# Side-chain swaps in an antibody against an S1 domain

The target is the S1 motif domain of polyribonucleotide nucleotidyltransferase from Aquifex aeolicus.

Target sequence: GAVYKGTITRVEPYGVFVELWPGKIGLLHVSKMAEPVRSATEKYKVGEEIIVKVLDLDELGRPRFTTIGIE

Starting antibody Fv, numbered sequentially along each chain: VH: EVQLVESGGGLVQPGGSLRLSCAASGFTLRKSFMNWVRQAPGKGLEWVGEIAGKKPSPTTHYAESVKGRFTISRDDSKNSLYLQMNSLKTEDTAVYYCARLELGVREDEDPENYTDPWGQGTTVTVSS VL: DIVMTQTPLSLSVTPGQPASISCKSSQSLVEGYGITYLNWVLQKPGQSPQRLIYELSKRLSGVPDRFSGSGSGTDFTLKISRVEAEDVGVYYCMQSLEGYTFGQGTKLEIK

This is the structural model for those sequences.
């Protein structure tokens, strides 16, 4: 549920990987974006800063993010 | 109550143009993944195109069969979706549906109330 | 473009019996994170289409649990465990990975 400012380190059609601090990287999947898009490459670039909310952690302890409810 | 209502269908000659409208009520179009889907007489369903995202730069995508001839647009103040059809061909004859087709259930939606509204359709006939 | 191929195109079933519809895609529908973008749509006679299944096996609200979807990256199946009269209509598989593409449809009728 926590909200962080992170930096996009990788963009894939299915989502963007966001680094909160060195070594802490999670996924913002397209289905969890406040602005609906077919592909994340249409909206985001590596190096952009983005505000995200932590939904939960995956099997490996990596955060999964959302921007729904933030903007 | 969630509703979609199409209008603007009719008879048009090949090479002509026609503009379809889809009025939405009960939800906000600009926050939705909106689509046009068509069905030729006696045939199956065919996706036409989609629009999603915020103004001023919503993202659109089209089926190859209509690319360059059809344009999807949205008027957020009227909560309405449009399909501008140019250079019409006889194979464009179909019932045209507007539909909300999301890629998945969004985080702040209740999955038990998640629905895919479709309109009733409007008929376009392209005939010489 | 991704091509979706359904079999059979027509199916006649005795009420209470199971039904199975197959769908094949020309390429994998699994996106890089692991979600499979395969959907099933039903169009009942005289009605607009309605989606039954999204993300391979997830039912939309109000869809009975006698409907189940399964499959791999290119081979998919919709099963109806016990067909009822209200299940009559045309069933389409639909990919949602790159735009949307429908199969040809399978008409389900009651014997």
């Amino acid at each position: 549920g926590a909200v962080y400012k992170g930096t996009i380190t990788r963009v894939e059609p299915y989502g963007v990987f966001v680094e909160l601090w060195p070594g802490k990287i999670g996924l913002l999947h397209v289905s969890k974006m406040a602005e609906p898009v077919r592909s994340a490459t249409e909206k985001y670039k590596v190096g952009e800063e983005i505000i995200v909310k932590v939904l939960d952690l995956d099997e490996l302890g990596r955060p999964r993010f959302t921007t729904i409810g933030i903007e | 109550e969630v509703q979609l209502v199409e209008s603007g269908g009719g008879l048009v000659q090949p090479g002509g143009s026609l503009r379809l409208s889809c009025a939405a009520s009960g939800f906000t179009l600009r926050k939705s993944f909106m689509n046009w889907v068509r069905q030729a007489p006696g045939k199956g369903l065919e996706w036409v195109g989609e629009i999603a995202g915020k103004k001023p730069s919503p993202t659109t995508h089209y089926a190859e069969s209509v690319k360059g001839r059809f344009t999807i647009s949205r008027d957020d103040s009227k909560n309405s979706l449009y399909l501008q059809m140019n250079s019409l061909k006889t194979e464009d004859t179909a019932v045209y549906y507007c539909a909300r087709l999301e890629l998945g259930v969004r985080e702040d939606e209740d999955p038990e109330n998640y629905t895919d509204p479709w309109g009733q359709g409007t008929t376009v006939t392209v005939s010489s | 473009d991704i091509v979706m191929t359904q079999t059979p195109l027509s199916l006649s079933v005795t009420p209470g019996q199971p039904a199975s519809i197959s769908c094949k895609s020309s390429q994998s529908l699994v996106e890089g994170y692991g979600i499979t973008y395969l959907n099933w749509v039903l169009q009942k006679p005289g009605q607009s289409p309605q989606r039954l299944i999204y993300e391979l096996s997830k039912r939309l609200s109000g869809v009975p649990d006698r409907f189940s979807g399964s499959g791999s990256g290119t081979d998919f199946t919709l099963k109806i465990s016990r067909v009822e009269a209200e299940d009559v209509g045309v069933y389409y598989c639909m990919q949602s990975l790159e735009g949307y593409t429908f199969g040809q449809g399978t008409k389900l009728e009651i014997k």

All structures and binding changes here are computed predictions, unconfirmed by measurement.

## Step 1: Light-chain E31D/Y33A

Problem: Light-chain Glu31 rests on target Tyr14 and hydrogen-bonds to target His29, while light-chain Tyr33 covers both and target Leu27. How does E31D/Y33A alter recognition?

Solution: Predicted recognition improves, and this variant becomes the reference, the design later swaps build on. Asp31 keeps both contacts, while Ala33 touches only target Tyr14. This patch may prefer compact side chains, though neither swap is tested alone.

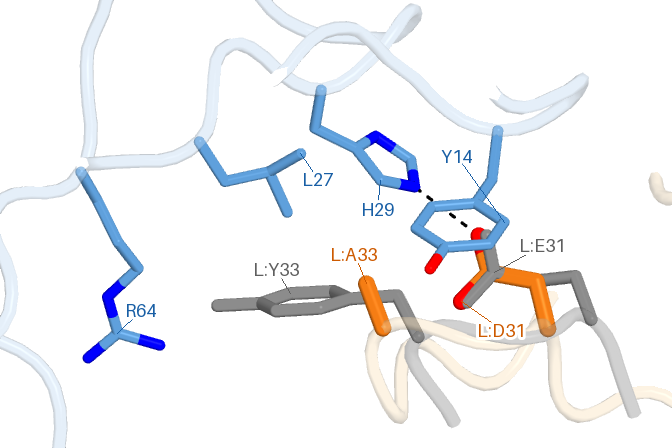
Light-chain E31D/Y33A near target Tyr14, Leu27, His29 and Arg64, with old side chains gray, new ones orange and target residues blue. Dashes in these pictures mark polar contacts in a single prediction; the text goes by what most predictions agree on, which may be fewer bonds.

## Step 2: Heavy-chain K31W, light-chain D31Y

Problem: Heavy-chain Lys31 grazes target Ala34 and Pro36, and light-chain Asp31 hydrogen-bonds to target His29. Is K31W/D31Y a stronger binder than the reference?

Solution: No, it is predicted to be far weaker. No reliable binding pose emerges, so contacts cannot show which aromatic ring is responsible.

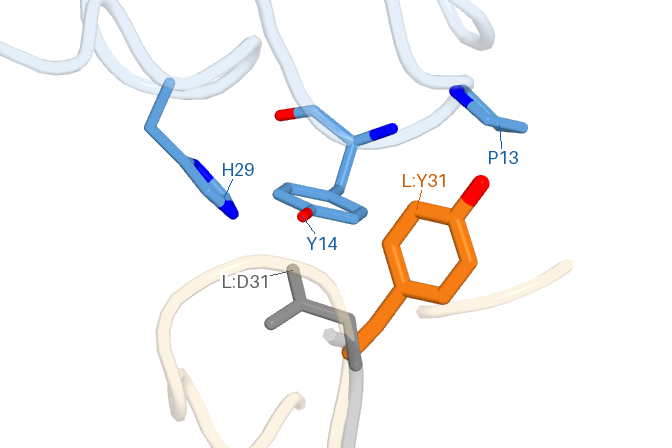
Light-chain D31Y, overlaid on the reference pose, near target Pro13, Tyr14 and His29.

## Step 3: Heavy-chain R106Y, light-chain D31T

Problem: Heavy-chain Arg106 lies against target Lys32, another positive charge, while light-chain Asp31 meets target Tyr14 and His29. Does R106Y/D31T outperform the reference?

Solution: No, it is predicted to underperform by a wide margin. Its placement is uncertain, but losing the aspartate may outweigh any relief from charge repulsion.

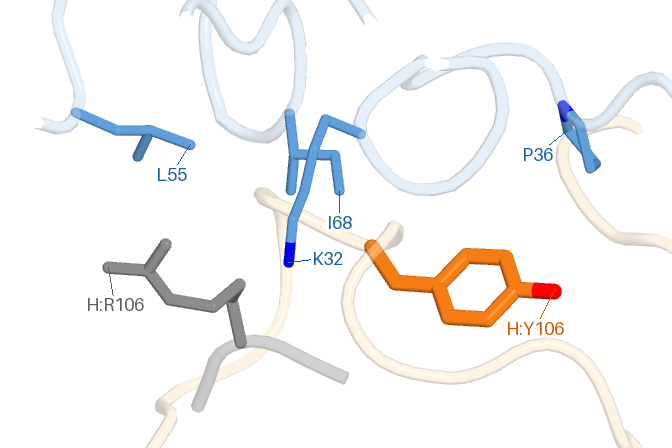
Heavy-chain R106Y, overlaid on the reference pose, near target Lys32, Pro36, Leu55 and Ile68.

## Step 4: Light-chain D31Y/S96A

Problem: Light-chain Asp31 hydrogen-bonds to target His29, and the light-chain Ser96 backbone to target Arg38. How does D31Y/S96A alter recognition?

Solution: Predicted recognition worsens sharply, with no dependable pose. Alanine can still make backbone bonds, so suspicion falls on D31Y.

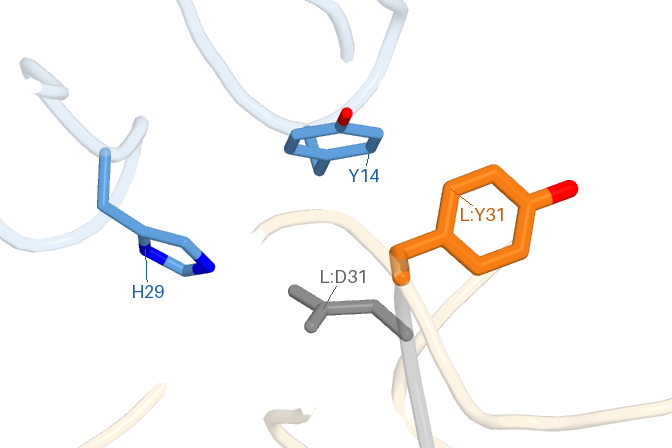
Light-chain D31Y beside target Tyr14 and His29.

## Step 5: Light-chain Y100D

Problem: Light-chain Tyr100 only brushes target Arg38. Is Y100D a stronger binder than the reference?

Solution: No, modelled binding is weaker, although Asp100 gains a salt bridge to target Arg38. That arginine already pairs with heavy-chain Glu50, so a second acid may not repay the cost of shedding its water.

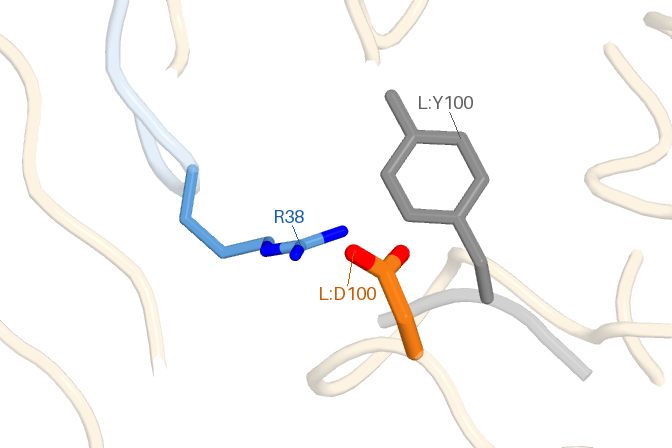
Light-chain Y100D beside target Arg38.

## Step 6: Light-chain D31I/G32A

Problem: Light-chain Asp31 contacts target Tyr14 and His29, and light-chain Gly32 skims the same tyrosine. Does D31I/G32A outperform the reference?

Solution: No, it falls far behind in the prediction and cannot be placed reliably. Isoleucine's side chain cannot hydrogen-bond, and alanine restricts a loop more than glycine does; either could matter.

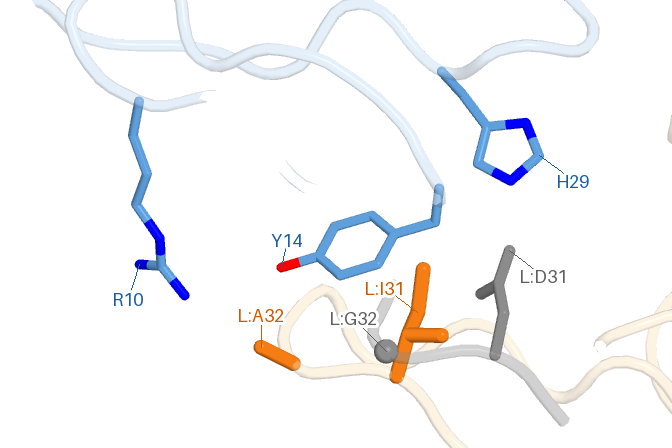
Light-chain D31I/G32A near target Arg10, Tyr14 and His29.

## Step 7: Heavy-chain G53K, light-chain L97E

Problem: Heavy-chain Gly53 bonds backbone to backbone with target Pro36, and light-chain Leu97 hardly reaches target Arg38. How does G53K/L97E alter recognition?

Solution: Predicted recognition worsens. Lys53 keeps the bond, reaches target Val37 and Glu42, and hydrogen-bonds to the latter's backbone. Glu97 stays peripheral. Heavy-chain Lys54 loses target Glu35, which may offset the gains.

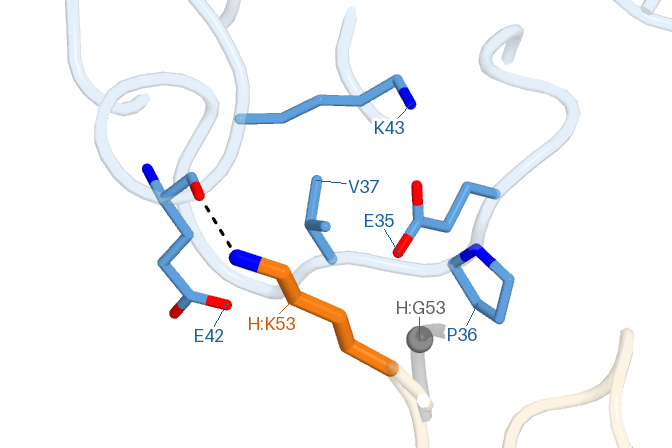
Heavy-chain G53K near target Glu35, Pro36, Val37 and Glu42.

## Step 8: Heavy-chain F33W/D110I

Problem: Heavy-chain Phe33 lies across target Pro36, Val37 and Arg38, while heavy-chain Asp110 has no lasting target contact. Is F33W/D110I a stronger binder than the reference?

Solution: No, it is computed to be weaker. Trp33 covers the same residues and Ile110 stays away. The light-chain Leu97 backbone gains a bond to target Arg38, but heavy-chain Gly53 loses its bond to target Pro36, perhaps displaced by the larger ring.

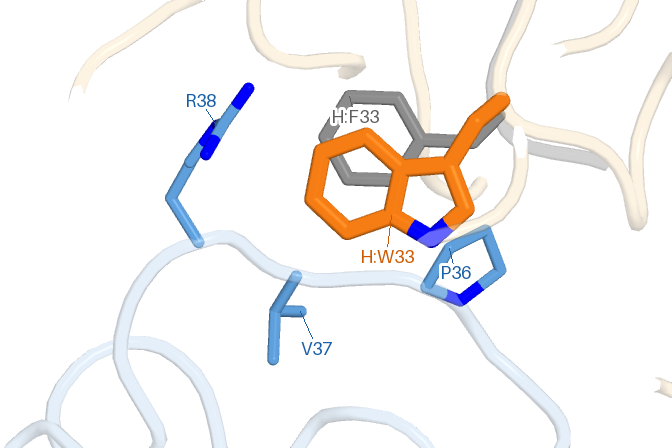
Heavy-chain F33W against target Pro36, Val37 and Arg38.

## Step 9: Light-chain S96D/Y100N

Problem: The light-chain Ser96 backbone bonds to target Arg38, which light-chain Tyr100 only grazes. Does S96D/Y100N outperform the reference?

Solution: Yes, it is predicted to do so, and it becomes the new reference. Both positions keep their roles. Heavy-chain Glu107 now nestles against target Lys32, while heavy-chain Gly53 loses its bond to target Pro36 and heavy-chain His61 leaves target Arg38. These shifts do not clearly explain the gain.

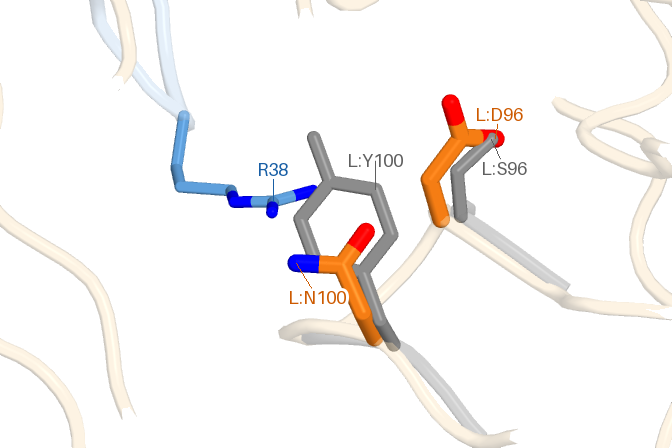
Light-chain S96D/Y100N around target Arg38.

## Step 10: Light-chain I35T/L97R

Problem: Light-chain Ile35 leans on target His29, and light-chain Leu97 skims target Arg38. How does I35T/L97R alter recognition?

Solution: Predicted recognition worsens. Thr35 keeps the contact and adds a hydrogen bond to target His29, while Arg97 remains marginal. Less hydrophobic surface, or a positive charge near target Arg38, could be the cost.

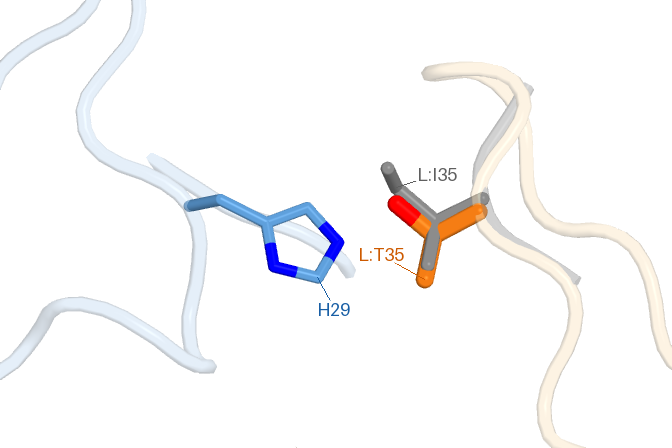
Light-chain I35T beside target His29.

## Step 11: Heavy-chain A52F, light-chain D31L

Problem: Heavy-chain Ala52 touches target Pro36, and light-chain Asp31 engages target Tyr14 and His29. Is A52F/D31L a stronger binder than the reference?

Solution: No, it is expected to be much weaker. Phe52 extends to target Val37 and Arg38, and the light-chain Leu97 backbone bonds to that arginine. Leu31 keeps target Tyr14 but loses the bond to target His29. That loss is a plausible cause, though phenylalanine's bulk may contribute.

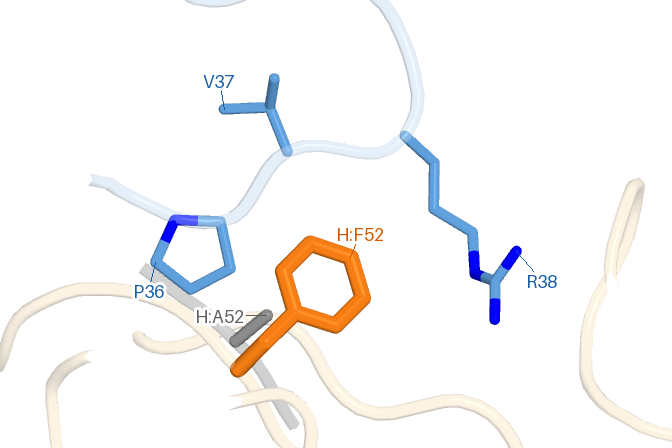
Heavy-chain A52F against target Pro36, Val37 and Arg38.

## Step 12: Heavy-chain E102D, light-chain D96S

Problem: Heavy-chain Glu102 makes no consistent target contact, and the light-chain Asp96 backbone bonds to target Arg38. Does E102D/D96S outperform the reference?

Solution: No, predicted performance is about on par, so the reference stays. Ser96 keeps the backbone bond and light-chain Leu97 adds another, while heavy-chain Glu107 loses its packing against target Lys32. Serine's apparent adequacy hints that Y100N mattered more in step 9.

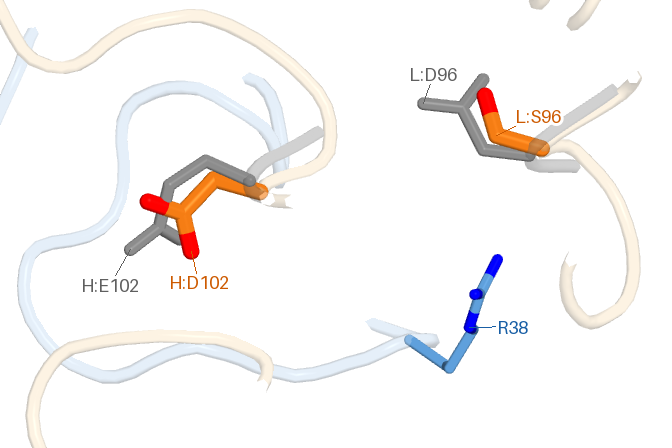
Light-chain D96S and heavy-chain E102D with target Arg38.

## Step 13: Light-chain A33Y/D96S

Problem: Light-chain Ala33 touches target Tyr14, and the light-chain Asp96 backbone holds target Arg38. How does A33Y/D96S alter recognition?

Solution: Predicted recognition worsens greatly. Yet Tyr33 regains target Leu27 and His29 and hydrogen-bonds to target Arg64, and Ser96 keeps its bond. Heavy-chain His61 picks up target Arg38 and Glu42, while heavy-chain Leu103 loses target Ser31. Since D96S looked tolerable in step 12, the tyrosine is the likelier cause, perhaps by shifting the whole fit.

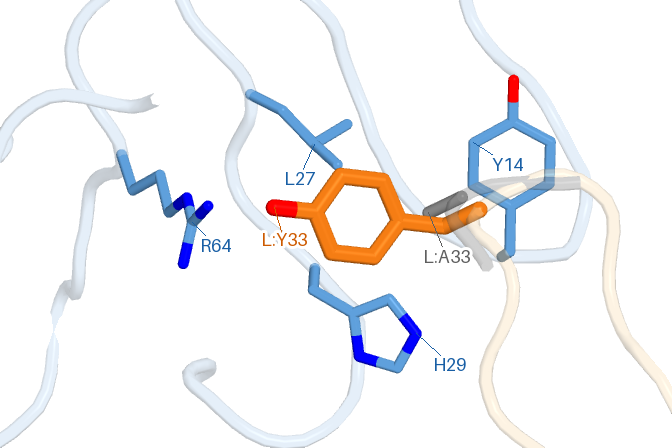
Light-chain A33Y near target Tyr14, Leu27, His29 and Arg64.

## Step 14: Heavy-chain A52L

Problem: Heavy-chain Ala52 reaches only target Pro36. Is A52L a stronger binder than the reference?

Solution: Yes, it is predicted to be stronger and becomes the reference. Leu52 spans target Pro36 and Val37, probably burying more of their nonpolar surface than a methyl group can.

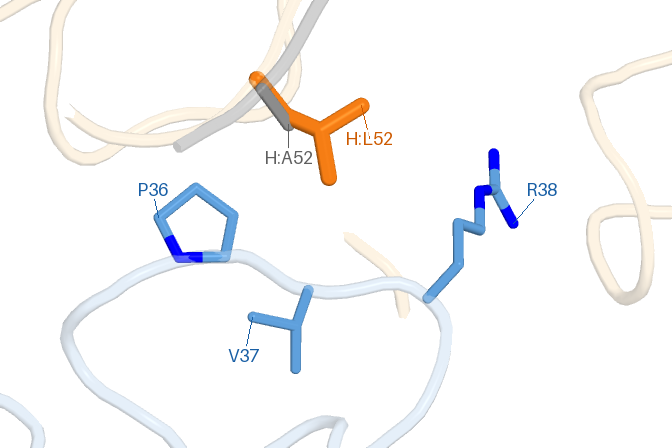
Heavy-chain A52L near target Pro36, Val37 and Arg38.

## Step 15: Heavy-chain E50Q, light-chain N100W

Problem: Heavy-chain Glu50 forms a salt bridge with target Arg38, which light-chain Asn100 just brushes. Does E50Q/N100W outperform the reference?

Solution: No, it is predicted to fall far short. Gln50 and Trp100 scarcely engage target Arg38, and light-chain Asp96 loses its bond to it, though light-chain Leu97 gains one. Neutralising the salt bridge is the likeliest cause, but tryptophan may share the blame.

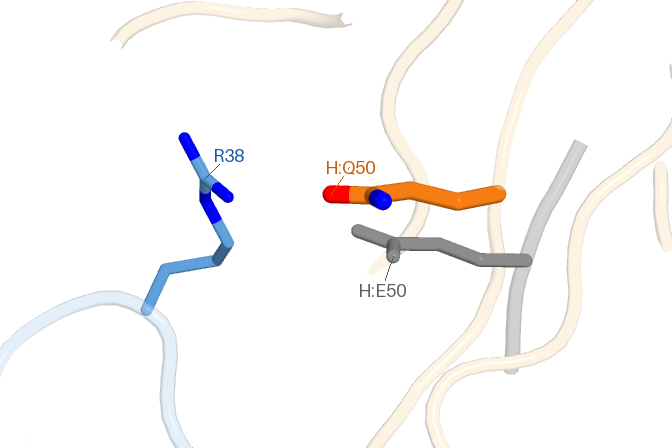
Heavy-chain E50Q beside target Arg38.

## Step 16: Heavy-chain L103W

Problem: Heavy-chain Leu103 sits against target Val30 and Ser31. How does L103W alter recognition?

Solution: Predicted recognition worsens steeply. Trp103 keeps both contacts and adds target Arg38, but heavy-chain Phe33 loses target Val37. The large ring seems to disturb neighbouring packing.

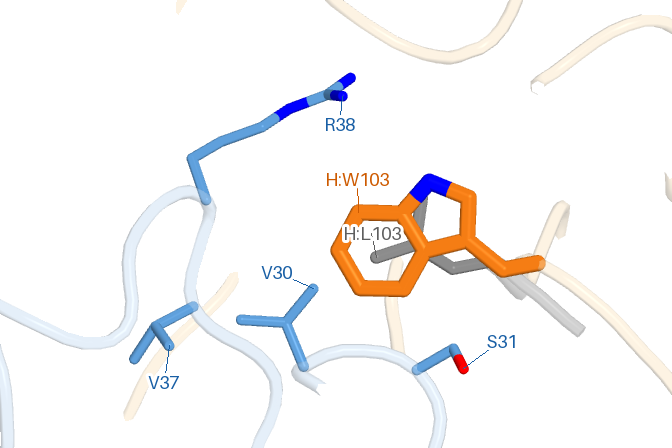
Heavy-chain L103W among target Val30, Ser31, Val37 and Arg38.

## Step 17: Heavy-chain E107F, light-chain D96E

Problem: Heavy-chain Glu107 forms a salt bridge with target Lys32, and the light-chain Asp96 backbone bonds to target Arg38. Is E107F/D96E a stronger binder than the reference?

Solution: No, modelled binding is weaker. Glu96 keeps the bond, but Phe107 finds no stable partner. Heavy-chain Leu52, Leu103 and Asp108 also lose contacts, suggesting that the charge pair helps seat the antibody.

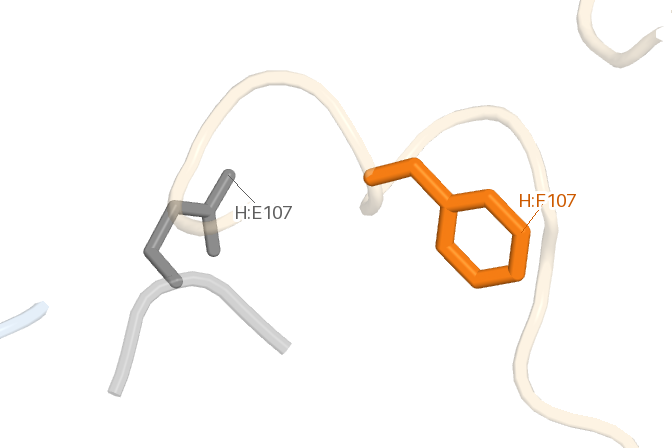
Heavy-chain E107F, with the reference overlaid on the new pose and no target residue near enough to draw.

## Step 18: Heavy-chain L103Y, light-chain E55N

Problem: Heavy-chain Leu103 contacts target Val30 and Ser31, and light-chain Glu55 grazes that serine. Does L103Y/E55N outperform the reference?

Solution: No, it is predicted to underperform badly. Tyr103 adds target Arg38 and a hydrogen bond to the target Val37 backbone, while Asn55 loses touch. Heavy-chain Phe33 again leaves target Val37, and the salt bridge to target Lys32 breaks. The echo of step 16 suggests aromatic crowding.

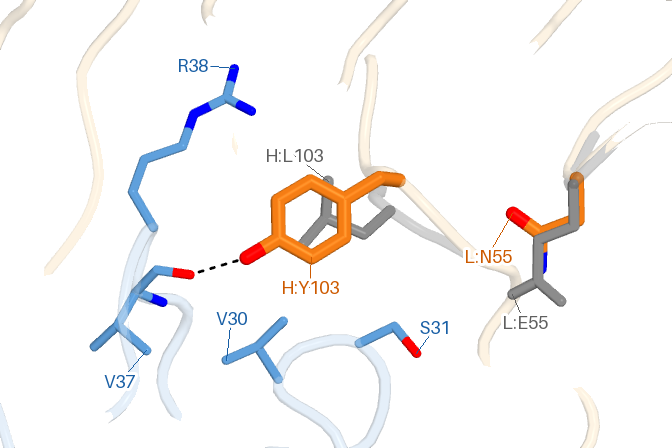
Heavy-chain L103Y and light-chain E55N near target Val30, Ser31, Val37 and Arg38.

## What this target wants

The best design carries light-chain E31D/Y33A/S96D/Y100N and heavy-chain A52L. It is predicted to bind far better than the start, with a confidently modelled interface.

Final sequence: VH: EVQLVESGGGLVQPGGSLRLSCAASGFTLRKSFMNWVRQAPGKGLEWVGEILGKKPSPTTHYAESVKGRFTISRDDSKNSLYLQMNSLKTEDTAVYYCARLELGVREDEDPENYTDPWGQGTTVTVSS VL: DIVMTQTPLSLSVTPGQPASISCKSSQSLVDGAGITYLNWVLQKPGQSPQRLIYELSKRLSGVPDRFSGSGSGTDFTLKISRVEAEDVGVYYCMQDLEGNTFGQGTKLEIK

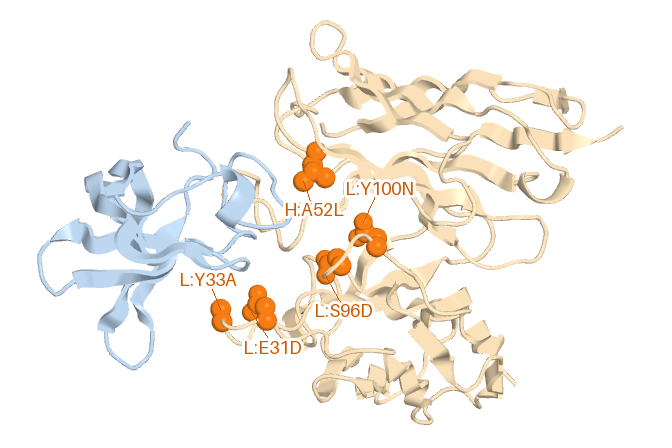
The final complex, with the target pale blue, the binder pale orange and changed side chains as orange spheres.

The predictions favor holding target Arg38 with an acid at heavy-chain 50 and backbone bonds from light-chain 96 and 99. Nearby, light-chain 100 appears to suit a small, neutral amide. Heavy-chain Glu107 supplies another acid for target Lys32.

They also favor closely sized hydrophobic groups: heavy-chain Phe33 and Leu52 over target Pro36 and Val37, and heavy-chain Leu103 against target Val30 and Ser31. Around target Tyr14 and His29, the preferred set is light-chain Asp31, Ala33 and Ile35. Every variant replacing that aspartate fares far worse, though each carries a second swap.

The predictions argue against large aromatics at heavy-chain 103 and probably light-chain 33, aspartate at light-chain 100, and giving up either salt bridge. Extra contacts alone are a poor guide, since several swaps gain them while a neighbour loses its own.